User: The target is the bacterial RNA-binding protein KhpA: MKQLVETIVKALVDSPEEVVVTEIAGEQSVTYEIKVGQKDTGKVIGKMGHTAQAIRTIIRAASAKTGKSATVQIDSMNDEQAETGLEEEQ

The starting nanobody, numbered sequentially like the target: QVQLVESGGGLVQAGDSLRLSCAASGLTSSINELGWFRQAPGREREFVASILWDGTPYYGTDSVKGRFAISRDNAKNTMYLQMNSLKPEDTAVYYCAAEGVRGYRYTWAYWGQGTQVTVSS

Advisor: All structures and binding effects here are computed predictions, not experimental findings.

User: The binder's CDR3 rests Val101 on the target's Ile45, pairs Arg105 with Asp75 and brushes Thr71 with Trp108. Does Val101Tyr + Arg105Tyr + Trp108Ile improve binding?

Advisor: No, predicted binding is far worse, with no reliable pose. Losing the salt bridge may contribute, but the replacements cannot be separated. The starting design remains the template.

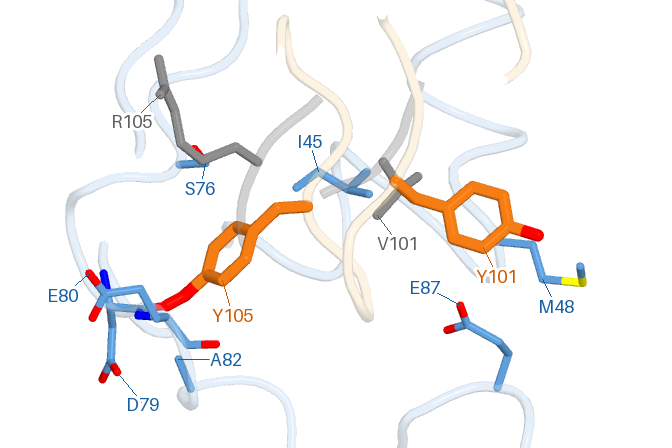
Arg105Tyr and Val101Tyr near the target's Ile45, Met48 and Asp79, with old side chains gray, new ones orange and target residues blue. Throughout, dashed lines are the polar contacts of just the one model drawn; the text counts only contacts that most of the models share.

User: CDR3's Gly103 has no steady target contact. Would the Gly103Arg mutant lose grip?

Advisor: Yes, its predicted grip loosens and its pose is uncertain. This version of the loop may need glycine's flexibility.

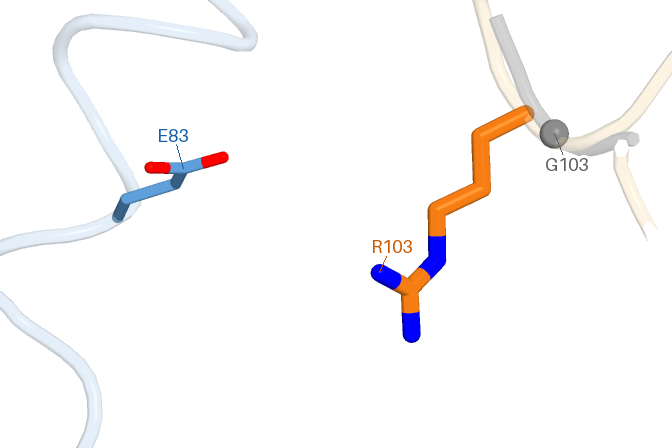
Gly103Arg with the target's Glu83.

User: CDR2's Tyr58 lies against the target's Arg60, while CDR3's Glu99 pairs with Arg56 and hydrogen-bonds to Thr71. Does Tyr58Trp + Glu99Val + Val101Gly, which also removes the side chain on Ile45, make association less stable?

Advisor: Yes, modelled association is less stable, with no clear placement. Valine cannot supply glutamate's polar bonds, though any of the replacements could be responsible.

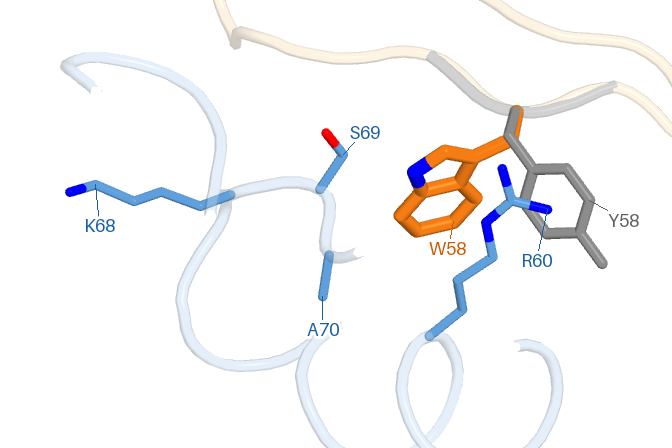
Tyr58Trp laid onto the template's pose, near the target's Arg60, Lys68 and Ser69.

User: CDR3's Ala109 has no lasting target contact. Before I order Ala109Phe, does it hurt binding?

Advisor: Yes, predicted binding suffers. No dependable pose emerges, so contacts cannot explain why.

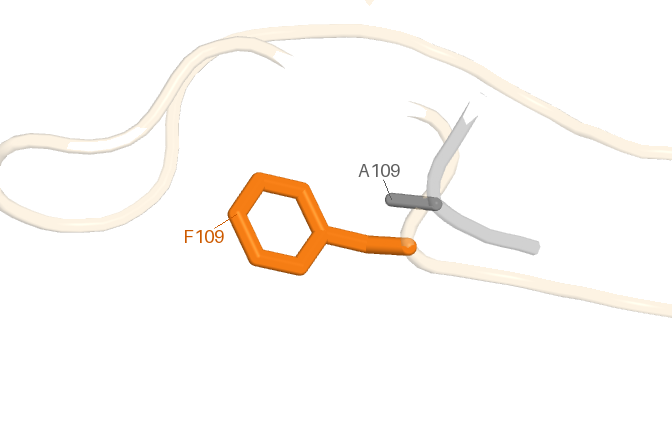
Ala109Phe, with no target residue close enough to draw.

User: The binder's Tyr106 packs among the target's Ile45, Gly49, Ala52 and Ile74, hydrogen-bonding to Arg56 and, backbone to backbone, to Ile74. Tyr59 grazes the target's Ser69, and Tyr104 skims the area around Thr41 and Ile74. Can I order Tyr59Gln + Tyr104Arg + Tyr106Leu without losing binding?

Advisor: No, predicted binding drops and the pose is unresolved. Leucine may fill that largely hydrophobic site less well than a ring, but it is not tested alone.

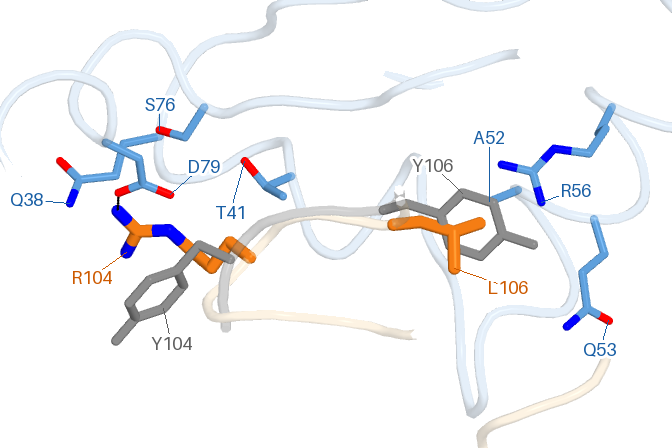
Tyr106Leu and Tyr104Arg near the target's Thr41, Ala52 and Arg56.

User: Beside that same Tyr106, the binder's Thr107 packs against and hydrogen-bonds to the target's Gln73, while Ala109 sits free. True or false: Tyr106Phe + Thr107Gly + Ala109Phe would cost binding.

Advisor: False; the predicted gain is large, and this becomes the template. Phe106 gives up the hydrogen bond to the target's Arg56, keeps the backbone bond to Ile74 and nestles among Ile45, Ala52, Gln53, Val72 and Ile74. Gly107 just brushes the target's Val72, Phe109 takes over the packing on Gln73, and Arg105 stops packing on Asp75 but keeps its salt bridge.

Since Ala109Phe alone is predicted to hurt, context matters. Perhaps removing threonine makes room for the new ring.

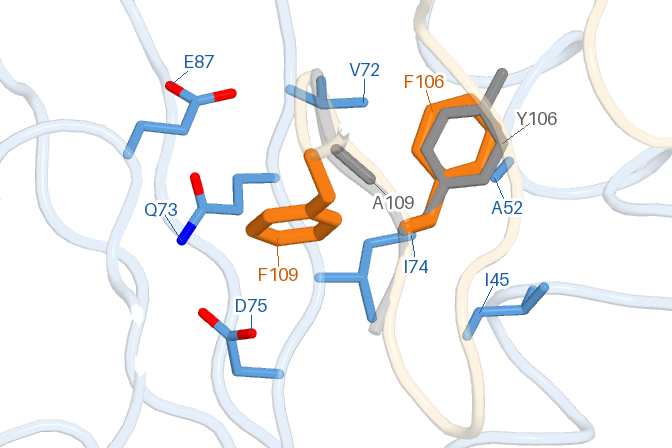
Tyr106Phe and Ala109Phe with the target's Ile45, Ala52, Val72, Gln73 and Ile74.

User: CDR1's Asn32 leans on the target's Gln53, Arg105 touches Asp75 and Asp79, and Phe106 fills the site by Ile74. Does Asn32Trp + Arg105Ile + Phe106Tyr improve binding?

Advisor: No, computed binding is much worse, without a trustworthy pose. Isoleucine cannot pair with aspartate, and tryptophan may crowd the target's helix, so the restored hydroxyl need not be the cause.

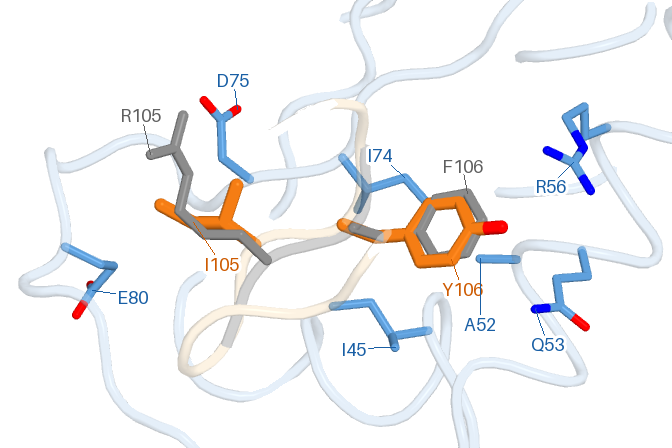
Phe106Tyr and Arg105Ile near the target's Ile45, Arg56, Ile74 and Asp75.

User: The binder's Val101 now only grazes the target's Ile45, Met48 and Gly49. Would Val101Glu lose grip?

Advisor: Yes, the modelled grip loosens. Glu101 packs against the target's Ile45, but the binder's Ser30 comes off Met48. A charge probably suits this nonpolar patch poorly.

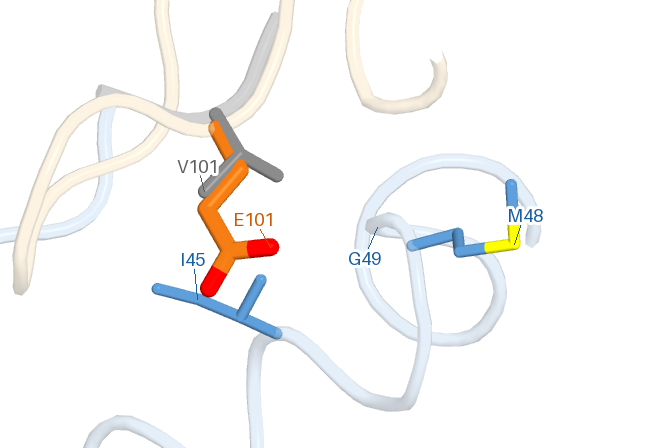
Val101Glu with the target's Ile45, Met48 and Gly49.

User: CDR2's Ser50 and Leu52 brush the target's Arg60, Leu52 also reaching Arg56. The binder's Trp108 hydrogen-bonds to the target's Thr71, and Phe109 covers Gln73. Does Ser50Phe + Leu52Val + Trp108Phe + Phe109Arg destabilize association?

Advisor: Yes, predicted stability falls sharply, and no pose is convincing. Losing tryptophan's hydrogen-bond donor or adding bulk near the target's Arg60 could each matter.

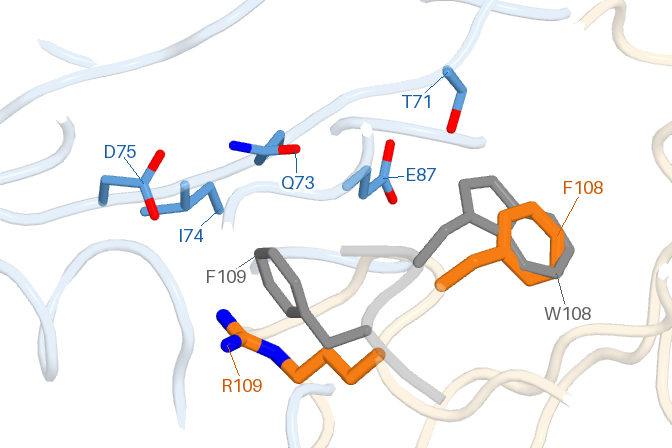
Trp108Phe and Phe109Arg laid onto the template's pose, near the target's Thr71 and Gln73.

User: The binder's Ser30, Asn32 and Arg105 meet the target's Met48, Gln53 and Asp75 respectively; Trp53 has no steady partner. Before I order Ser30Ala + Asn32Tyr + Trp53Phe + Arg105Tyr, does it hurt binding?

Advisor: Yes, predicted binding suffers badly, with no settled pose. Again a ring at 32 accompanies loss of the charge at 105, so their effects stay entangled.

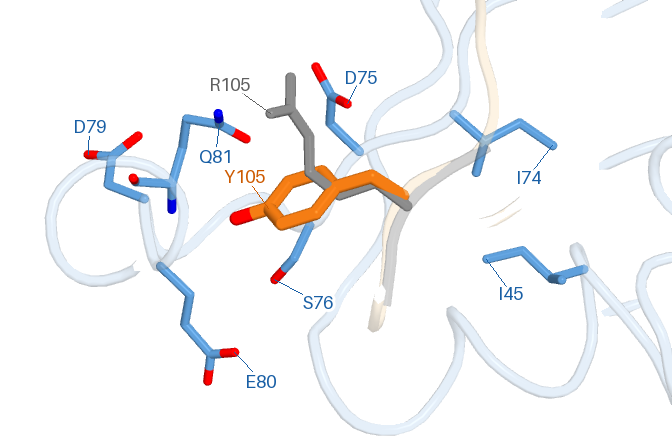
Arg105Tyr near the target's Asp75, Asp79 and Glu80.

User: The binder's Tyr104 skims the target's Thr41, Ile45 and Ile74, with Ser30, Trp53 and Phe106 placed as before. Can I safely order Ser30Glu + Trp53Gln + Tyr104Leu + Phe106Met?

Advisor: No, binding is expected to drop steeply, and the placement is uncertain. Flexible methionine may be a poor substitute for the ring, though the other replacements cloud this.

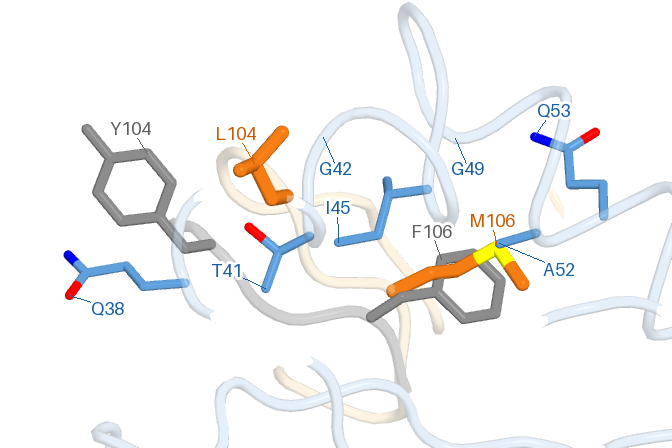
Phe106Met and Tyr104Leu laid onto the template's pose, near the target's Thr41, Ile45 and Ala52.

User: CDR1's Glu33 forms salt bridges with the target's Arg56 and Arg60. True or false: Glu33His would cost binding.

Advisor: True, the predicted loss is large, leaving no credible pose. This lone replacement suggests that those arginines need a negative partner, which histidine cannot provide.

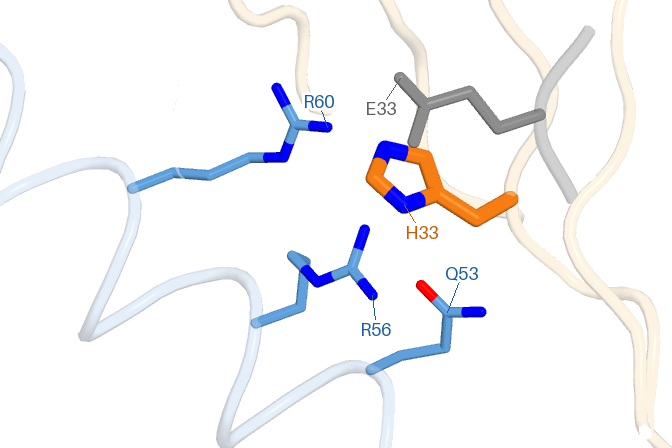
Glu33His with the target's Gln53, Arg56 and Arg60.

User: The binder's Tyr104 only lightly touches the target's Thr41, Ile45 and Ile74. Does Tyr104Gly improve binding?

Advisor: Yes, predicted binding improves, making this the template. Gly104 merely brushes the target's Thr41 and Ile45. The ring apparently contributes little, and glycine may let the loop settle more comfortably.

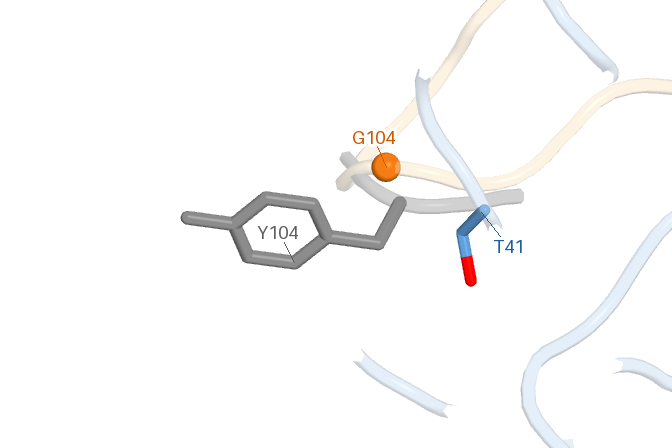
Tyr104Gly with the target's Thr41.

User: CDR1's Ser29 grazes the target's Met48. Would Ser29Gly lose grip?

Advisor: No, the computed grip stays about the same. Gly29 keeps that light touch, suggesting the hydroxyl is dispensable, though the binder's Asn32 stops packing on the target's Gln53. The template is unchanged.

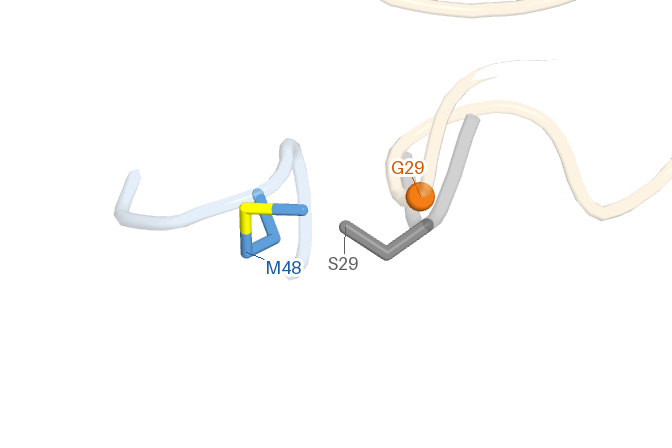
Ser29Gly with the target's Met48.

User: The binder's Tyr58 rests on the target's Arg60, Arg105 bridges Asp75 and Asp79, and Phe109 covers Gln73. Does Tyr58His + Arg105Lys + Phe109Ala destabilize association?

Advisor: Yes, modelled association is far less stable. His58 retains the target's Arg60, Lys105 pairs with Asp79 but only packs on Asp75, and Ala109 loses contact. The binder's Val101 gains packing on Ile45, while Asn32 loses a hydrogen bond to Arg56. Lysine may span the acids less well than arginine's broad tip, but the missing ring could matter as much.

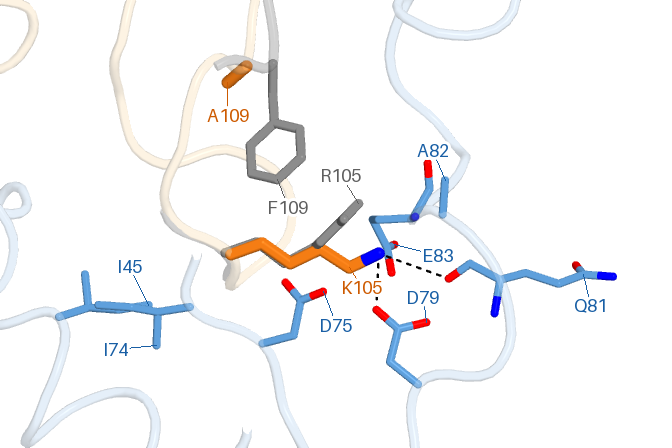
Arg105Lys and Phe109Ala near the target's Ile74, Asp75 and Asp79.

User: The binder's Gly103 still has no steady partner. Before I order Gly103Arg on this template, does it hurt binding?

Advisor: No, it is predicted to be essentially neutral, so the template stands. Arg103 finds no lasting contact either. Its earlier penalty is gone, perhaps because glycines at 104 and 107 now supply flexibility.

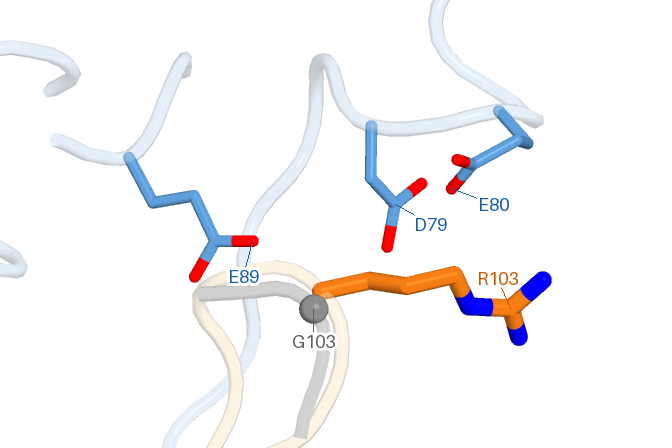
Gly103Arg with the target's Asp79, Glu80 and Glu89.

User: The binder's Glu99 packs and pairs with the target's Arg56, Ser29 grazes Met48, and Pro57 and Gly103 lack steady contacts. Can I order Ser29Gly + Pro57Ala + Glu99Ser + Gly103Arg without losing binding?

Advisor: Yes, binding is predicted to improve, and this becomes the template. The pose shifts: Ser99 hydrogen-bonds to the target's Arg56, Arg103 brushes Gln81, Gly29 still grazes Met48 and Ala57 stays free. The binder's Asn32 trades its bond to Arg56 for one to Met48's backbone, Glu33 bonds to Gln53, and Val101 packs on Ile45.

Framework Glu46 also leaves the target's Gln28 and like-charged Glu27, possibly easing repulsion. Ser29Gly and Gly103Arg are each neutral alone, which points to the other replacements or the combination.

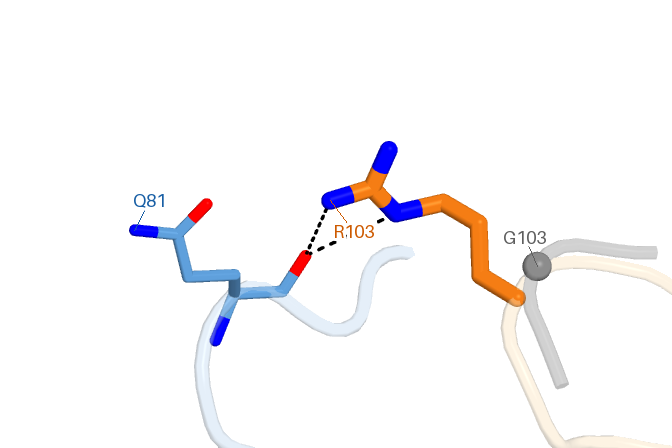
Gly103Arg with the target's Gln81.

User: The binder's Ser99 bonds to the target's Arg56, Arg102 skims Thr84 and Gly85, and Arg103 brushes Gln81. True or false: Ser99Asp + Arg102Tyr + Arg103Asn would cost binding.

Advisor: True, the predicted loss is large, although Asp99 forms a salt bridge with the target's Arg56. Tyr102 and Asn103 have no steady contacts. The binder's Phe106 and Phe109 gain packing on Ile45 and Gln73 respectively, but Glu33 loses its bond to Gln53 and Val101 leaves Ile45. Removing positive charge near the target's acidic tail may outweigh the new bridge.

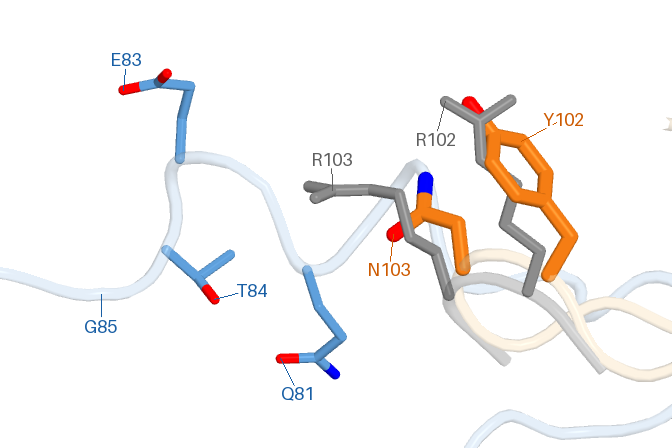
Arg103Asn and Arg102Tyr with the target's Gln81, Glu83, Thr84 and Gly85.

User: The binder's Leu52 grazes the target's Gln53, Val101 rests on Ile45, and Phe106 lies among Ala52, Gln53, Arg56 and Ile74. Does Leu52Gln + Val101Arg + Phe106Leu improve binding?

Advisor: No, computed binding is far worse, with no reliable pose. A charge at 101 and the missing ring at 106 are both plausible causes, echoing earlier mutants.

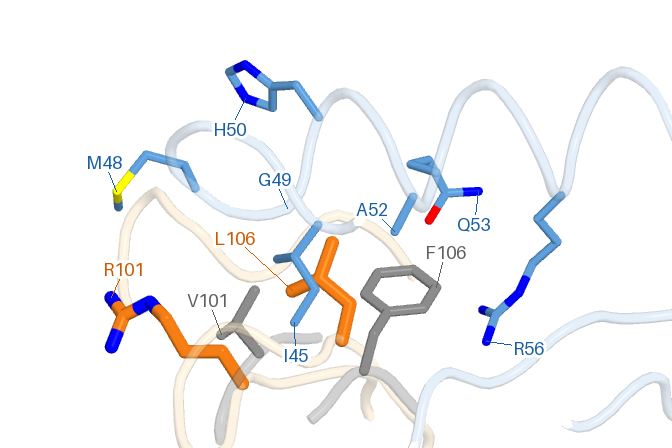
Phe106Leu and Val101Arg laid onto the template's pose, near the target's Ile45, Ala52 and Arg56.

User: Which design is best overall?

Advisor: The template carrying Ser29Gly + Pro57Ala + Glu99Ser + Gly103Arg + Tyr104Gly + Tyr106Phe + Thr107Gly + Ala109Phe. It is predicted to bind far better than the start, with a confidently modelled interface.

Its sequence is: QVQLVESGGGLVQAGDSLRLSCAASGLTGSINELGWFRQAPGREREFVASILWDGTAYYGTDSVKGRFAISRDNAKNTMYLQMNSLKPEDTAVYYCAASGVRRGRFGWFYWGQGTQVTVSS

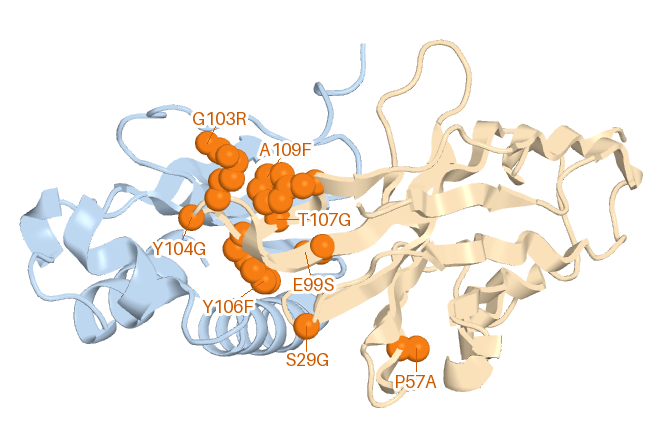
The final complex, target pale blue and binder pale orange, with side chains that differ from the start as orange spheres.

User: What does this target want from a binder?

Advisor: The predictions favor an acid at binder position 33, facing the target's Arg56 and Arg60, and a ring at 106, packed by Ala52 and Ile74 with a backbone bond to Ile74. They also favor arginine at 105 against the target's Asp75, a small hydrophobic residue at 101 on Ile45, and tyrosine at 58 on Arg60. Small polar residues at binder positions 30, 32, 50 and 99 line the target's helical face, and glycine suits 104.

Phenylalanine at 106 and 109 with glycine at 107 is favored as a set. The clearest things to avoid are losing the acid at 33 and placing one at 101. Bulky rings at 32, nonaromatic residues at 106 and removal of CDR3's arginines also look unfavorable, though that evidence comes only from combined replacements.